Our target is a ferredoxin from a candidate division KSB1 bacterium.

Target sequence: MPYIITEPCIGLVDGACRDLCPVNCIYLPEETRLPHDRRLNKMYVNPGECIECDACRDICPVGAIYREDQVPQQWQAYVTAEYAAFV

Starting binder sequence: DYVTIRVRGHEFRVPRSIFRPFIEPIRIFIKRVKRLRKENGLSREEIKKELFKFLIEQFKKEGDEEAIEFVKNFFRKILR

The structures and effects we discuss all come from computational prediction, and real binding may behave differently.

Introducing Lys53→Arg into the binder lowers its predicted affinity for the target. Lys53 sits in the binder's second helix and makes no steady contact with the ferredoxin, yet with arginine there, the complex can no longer be modelled with confidence. The charge is conserved, and the contacts offer no explanation. The starting design remains the parent, our name for the best design so far.

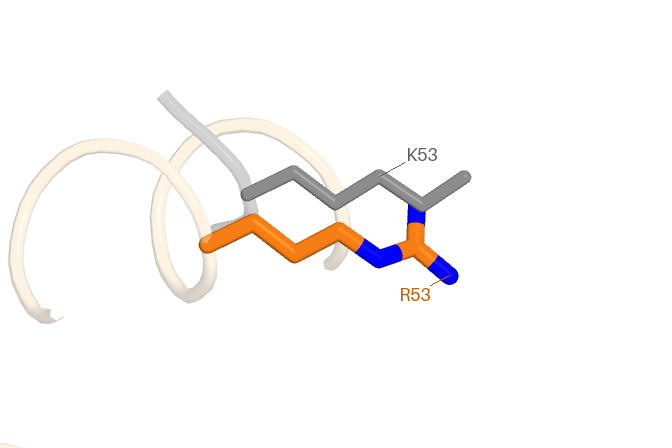
Lys53→Arg, with the old side chain gray and the new one orange; target residues are blue in these close-ups, though none is near enough to appear here. Each close-up shows one of several predicted models, with close polar atoms joined by dashes; a bond that most other predictions lack is treated as absent in the text.

The Phe19→Met mutant is predicted to bind more weakly than the parent. Phe19, in the binder's first helix, rests against the target's Ile51, and with methionine the binder finds no reliable placement. Both side chains are hydrophobic, so perhaps what matters is the broad, rigid face of the ring, which a flexible chain cannot reproduce. We keep the phenylalanine.

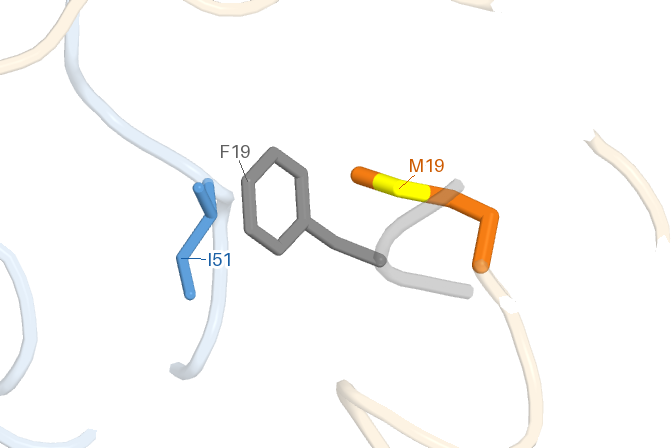
Phe19→Met beside the target's Ile51.

Swapped into the parent, Lys48→His boosts predicted binding. From the second helix, the lysine hydrogen-bonds to the target's Cys21 backbone and to its Asn24, and leans on its Pro22. Histidine gives these up for a hydrogen bond to the backbone of the target's Asp19. Elsewhere, the binder's Leu79 reaches the target's Pro22 and its Arg6 meets the target's Tyr27, while its Val3 and Phe74 lose packing contacts. A compact, less flexible hydrogen-bond donor may let this helix settle more comfortably against the target. This mutant becomes the parent.

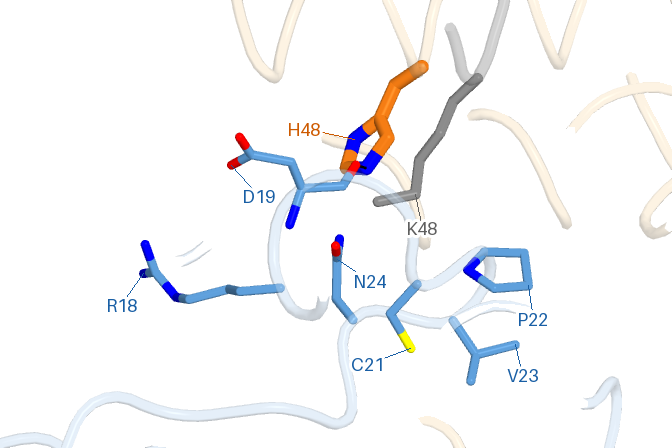
Lys48→His with the target's Arg18, Asp19, Cys21, Pro22, Val23 and Asn24.

With Lys38→Arg, the binder keeps about the same predicted affinity. In this parent, position 38 of the first helix has no lasting contact with the target, whichever residue it holds. The binder's Arg27 and Lys34 pick up some packing against the target's Asp54 and Asp58, respectively, but the arginine itself has no partner. We leave the parent as it is.

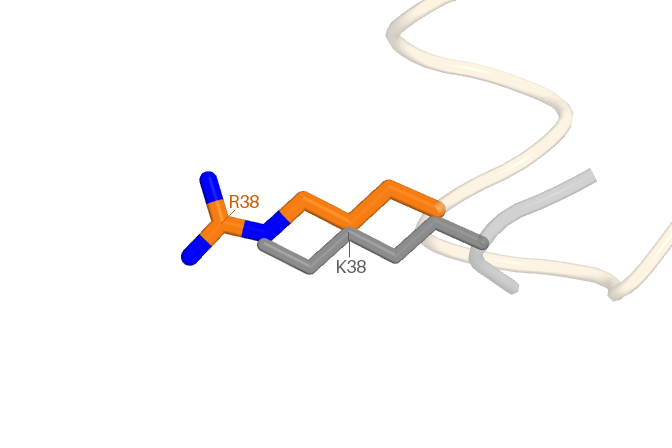
Lys38→Arg, with no target residue close enough to be drawn.

For Arg37→Ile + Leu51→Met, modelled binding is stronger than the parent's. Arg37, in the first helix, touches the target's Ala16 and forms a salt bridge with its Asp19. Isoleucine abandons both and lies against the target's Ile59. In the second helix, Met51 covers the target's Pro22, as the leucine does. The binder's Lys38 now reaches that same Ile59, although its Lys34 and Arg44 lose hydrogen bonds.

An exposed salt bridge competes with water and can be worth less than a buried hydrophobic contact, which may be what we see here. Since the mutations arrive together, we cannot credit either alone. Both go forward.

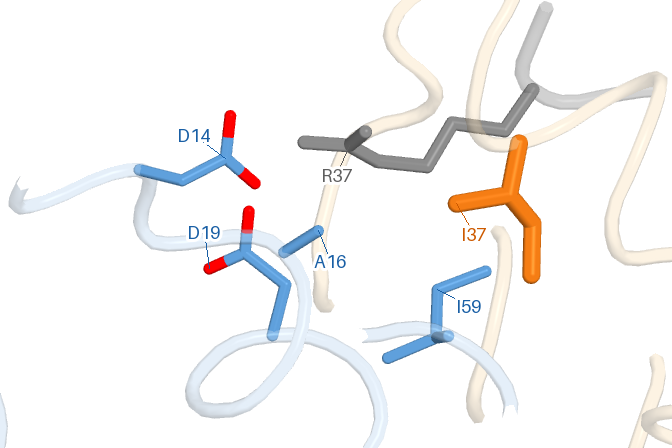
Arg37→Ile with the target's Asp14, Ala16, Asp19 and Ile59.

The combination Thr4→Tyr + Ile26→Val impairs predicted binding. Position 4, in the binder's first strand, keeps its backbone hydrogen bond to the target's Gly48, and tyrosine adds some packing there. In the first helix, Ile26 spans the target's Pro22 and Cys53, whereas the shorter valine reaches only the cysteine. The binder's Ile37 also slips off the target's Ile59. Thinner hydrophobic packing is a plausible cause, though the tyrosine may contribute, and neither mutation is kept.

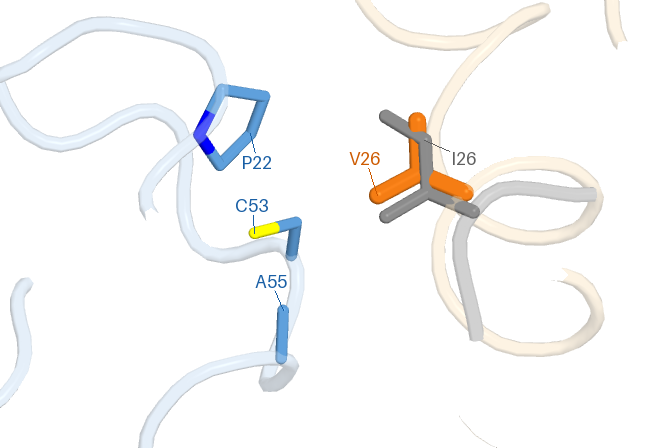
Ile26→Val with the target's Pro22, Cys53 and Ala55.

Introducing Arg6→Leu + Ile26→Phe sharply lowers predicted affinity. Arg6, in the first strand, forms a salt bridge with the target's Glu49 and a hydrogen bond with its Tyr27, and leucine can do neither. Phenylalanine, meanwhile, puts a bulky ring where Ile26 fits against the target's Pro22 and Cys53. The mutant yields no trustworthy complex, so we cannot tell whether lost polar contacts, crowding or both are responsible. The parent stands.

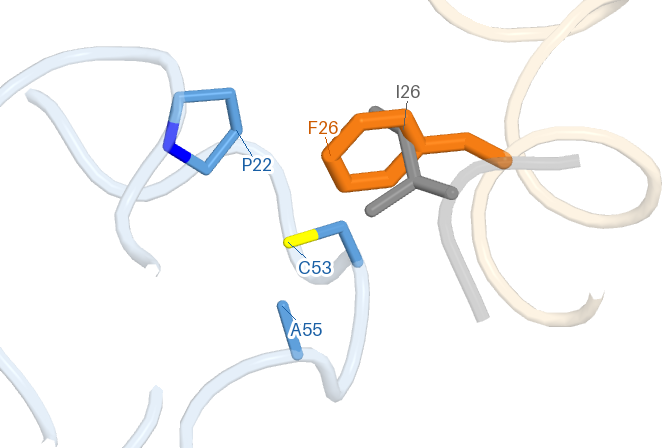
Ile26→Phe with the target's Pro22, Cys53 and Ala55.

The Arg16→Val mutant is expected to bind far more weakly than the parent. Look at what this arginine does from the first helix: it hydrogen-bonds to the backbone of the target's Cys50, lies along the target's Glu52 and forms a salt bridge with it. Valine offers only a hydrophobic contact with the target's Ile51, and the binder's Ile78 also loses a backbone hydrogen bond to the target's Asn24. This site appears to need a long, charged hydrogen-bond donor, so Arg16 stays.

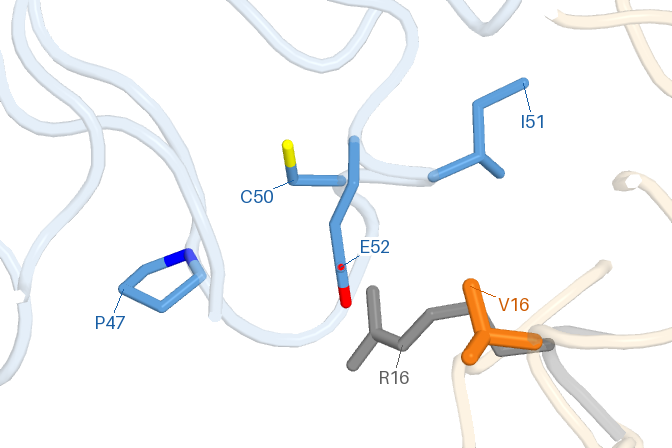
Arg16→Val with the target's Pro47, Cys50, Ile51 and Glu52.

Placed in the parent, Tyr2→Ile weakens modelled binding. This first-strand position only grazes the target's Gly48, before and after the mutation, so the contacts do not account for the loss. We retain the tyrosine.

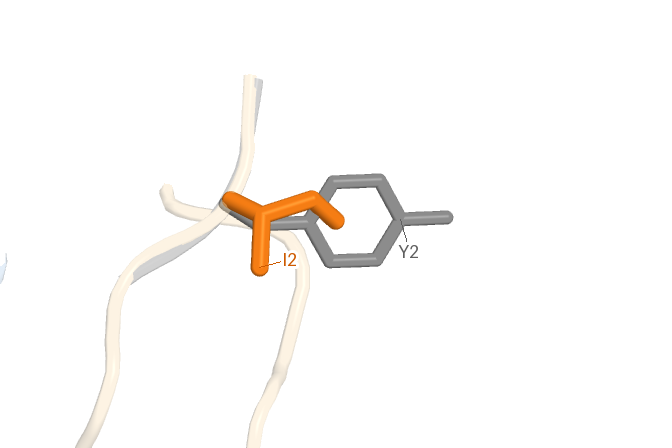
Tyr2→Ile, with no target residue near enough to show.

Bringing His48→Asn into the binder reduces its predicted affinity. In the current parent, the histidine hydrogen-bonds to the target's backbone at Asp19 and Cys21. Asparagine can also donate hydrogen bonds, but here it holds on to nothing. Neighboring contacts shift, and the binder's Arg6 loses its hydrogen bond to the target's Tyr27. With lysine and asparagine both faring worse than histidine, the likely requirement is a donor of a particular reach and shape. His48 remains.

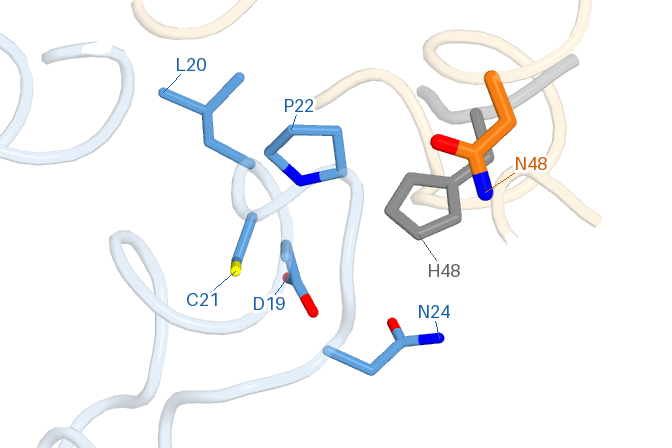
His48→Asn with the target's Asp19, Leu20, Cys21, Pro22 and Asn24.

For the Ile30→Thr mutant, computed binding is stronger than that of the parent. Ile30, in the first helix, sits against the target's Leu20 and Ala55. Threonine preserves those contacts and also touches the target's Asp58, while the binder's Lys34 regains a hydrogen bond to that aspartate's backbone. This spot lies where a hydrophobic patch meets an acidic one, and a smaller side chain bearing both a methyl and a hydroxyl may suit the boundary. This is our new parent.

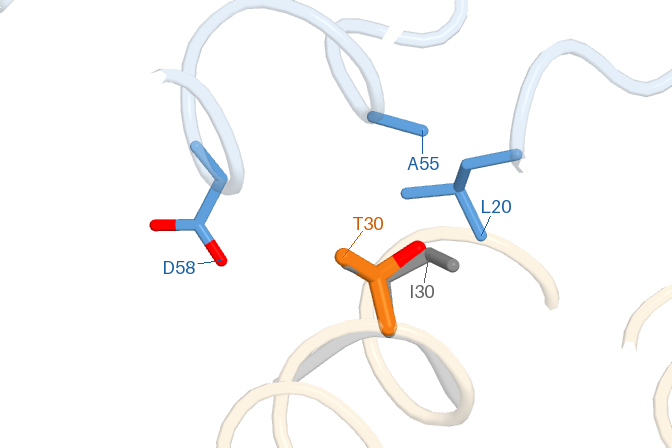
Ile30→Thr with the target's Leu20, Ala55 and Asp58.

Swapping in Thr4→Lys leaves predicted binding essentially unaltered. As with tyrosine earlier, the hydrogen bond to the target's Gly48 survives. It runs from backbone to backbone, which probably explains why the side chain can vary. The added positive charge finds no partner, even with the target's Glu49 nearby, and we stay with threonine.

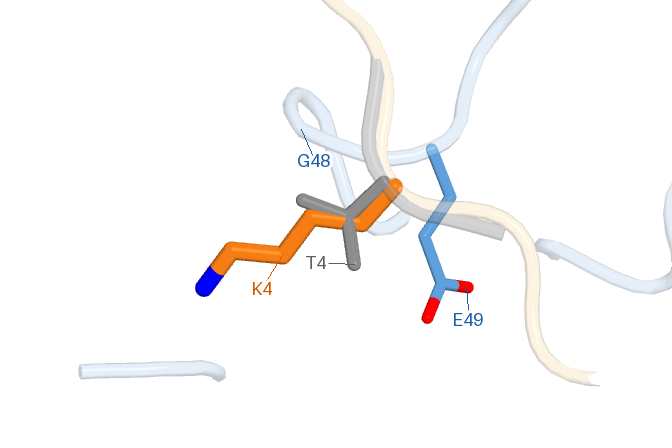
Thr4→Lys with the target's Gly48 and Glu49.

Introducing Lys34→Asn keeps predicted affinity about where it is. From the first helix, the lysine forms a salt bridge with the target's Asp58, hydrogen-bonds to its backbone and touches the target's Ile59. Asparagine retains only the Ile59 contact, while the binder's Phe19 gains one with the target's Val23. Either the interactions with the aspartate add little or the new packing offsets their loss. With no clear gain, the parent keeps Lys34.

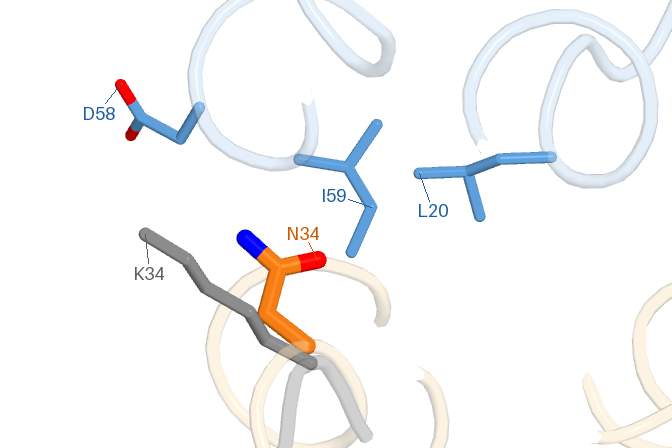
Lys34→Asn with the target's Leu20, Asp58 and Ile59.

The Arg16→Asn mutant has much weaker predicted binding than the parent. Asparagine is polar, but short and uncharged, and it replaces none of the arginine's contacts with the target's Cys50 and Glu52. The binder's first strand also loosens: its Val3 leaves the target's Glu49, and its Thr4 loses the backbone bond to the target's Gly48. Taken with the valine result, this suggests that Arg16 anchors this side of the interface. We discard the mutant.

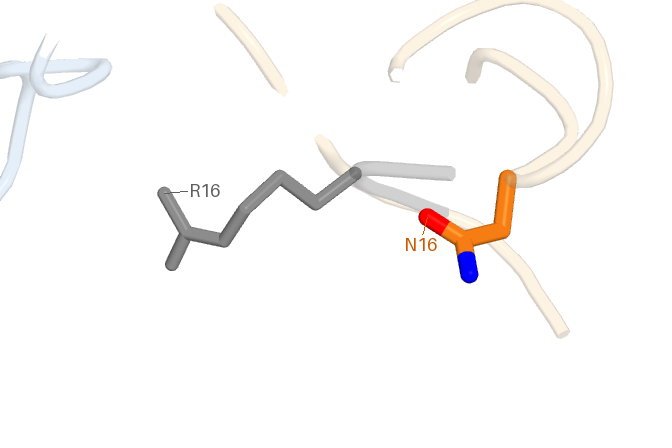
Arg16→Asn, with the old binder laid onto the new pose and no target residue close enough to be drawn.

Put into the parent, Arg16→Lys + Phe19→His severely impairs predicted binding, and no dependable complex emerges. Lysine keeps the charge that pairs with the target's Glu52, but lacks the flat guanidinium group that lets arginine bond in several directions at once. Histidine keeps a ring at position 19, but presents a smaller, more polar one to the target's Ile51. Either could be damaging, and this mutant cannot separate them. We take neither.

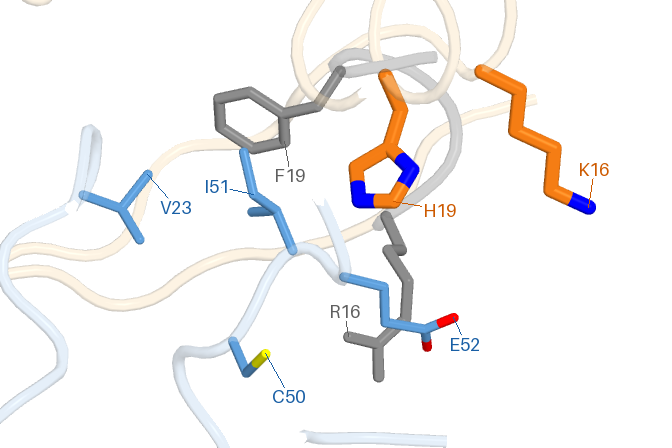
Arg16→Lys + Phe19→His, laid onto the parent's pose, with the target's Val23, Cys50, Ile51 and Glu52.

With Phe19→Leu, the binder's expected affinity falls. Leucine still touches the target's Ile51, and the binder's Arg27 gains contacts with the target's Glu52 backbone and Cys53, but the binder's Val3 comes away from the target's Glu49. As with methionine, being hydrophobic seems insufficient. The larger aromatic ring may fill the space better or help support the neighboring strand, and Phe19 stays.

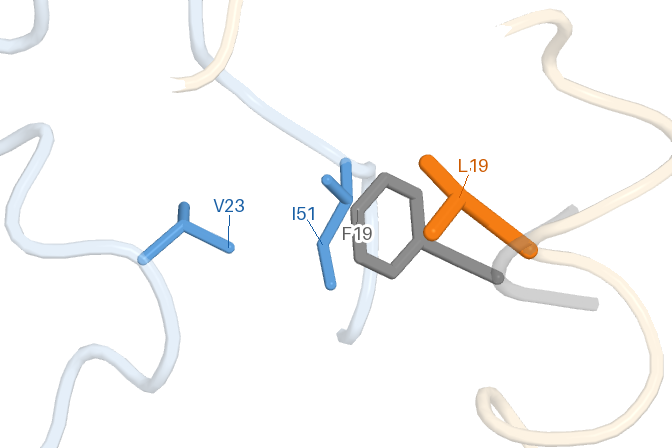
Phe19→Leu with the target's Val23 and Ile51.

Now we make Lys38→Arg in the current parent, and its predicted binding is stronger. Here the lysine already touches the target's Ile59. Arginine keeps that contact, extends to the target's Pro61 and forms a salt bridge with its Asp14.

Recall that the same mutation makes no difference in the earlier parent, where position 38 is out of contact. It first meets the target with Arg37→Ile + Leu51→Met, so the intervening changes probably bring it within arginine's reach of new partners. A neutral mutation can be worth revisiting once its surroundings change. We carry this one forward.

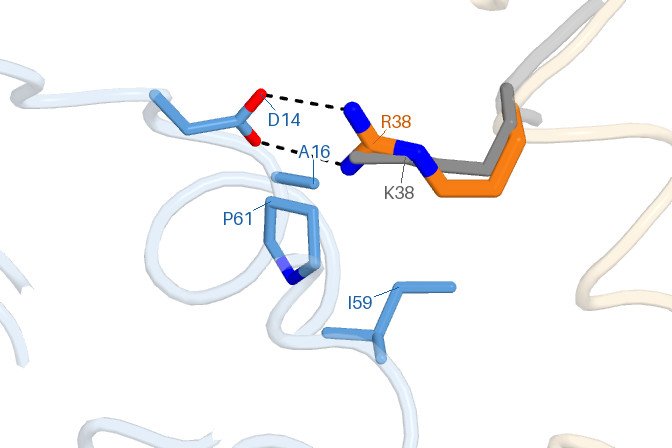
Lys38→Arg with the target's Asp14, Ala16, Ile59 and Pro61.

Swapped into that parent, Asn73→Glu weakens predicted binding. Neither side chain makes steady contact with the target from this position in the third helix. Extra negative charge might be unwelcome near an acidic target, but the contacts themselves give no reason. We keep Asn73.

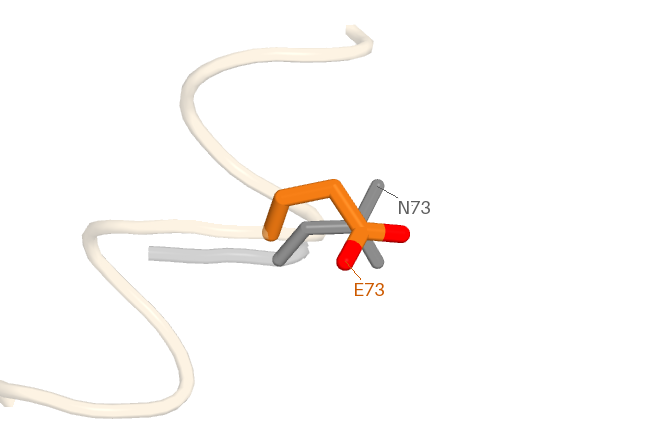
Asn73→Glu, with no target residue within drawing range.

The best design overall therefore carries Ile30→Thr + Arg37→Ile + Lys38→Arg + Lys48→His + Leu51→Met. It is predicted to bind far better than the starting design, with a confidently modelled interface.

Final binder sequence: DYVTIRVRGHEFRVPRSIFRPFIEPIRIFTKRVKRLIRENGLSREEIHKEMFKFLIEQFKKEGDEEAIEFVKNFFRKILR

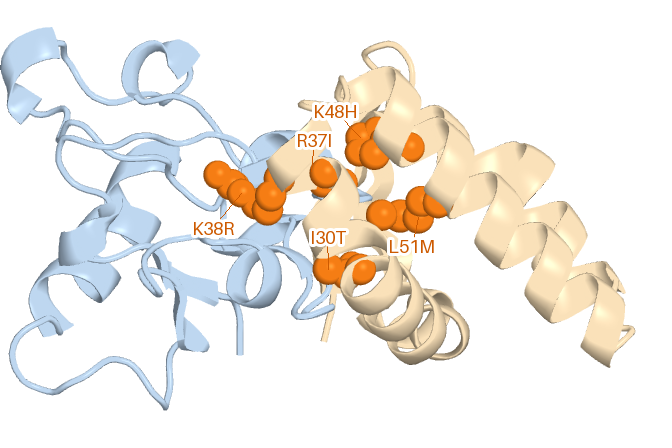
The whole final complex, with the target pale blue, the binder pale orange and the side chains that differ from the start shown as orange spheres.

So what does this ferredoxin want from a binder? Above all, the predictions favor arginine at binder position 16, engaging the target's Cys50 backbone and Glu52, with phenylalanine at 19 against the target's Ile51. They favor histidine at 48 for bonding to the target's backbone at Asp19 and Cys21, and a small, partly polar threonine at 30 between the target's Leu20 and Asp58. Arginine at 38 helps once it can reach the target's Asp14 and Pro61.

With less certainty, because they are only tested in pairs, the predictions favor isoleucine at binder position 37 against the target's Ile59, methionine at 51 over its Pro22, isoleucine at 26 across its Pro22 and Cys53, and arginine at 6 facing its Glu49. Position 4 contributes through its backbone and accepts lysine, while position 34 tolerates asparagine.

What the predictions discourage is shortening or neutralizing the binder's Arg16, giving up its Phe19 ring, and assuming that positions with little or no contact, such as 2, 53 and 73, are free to change.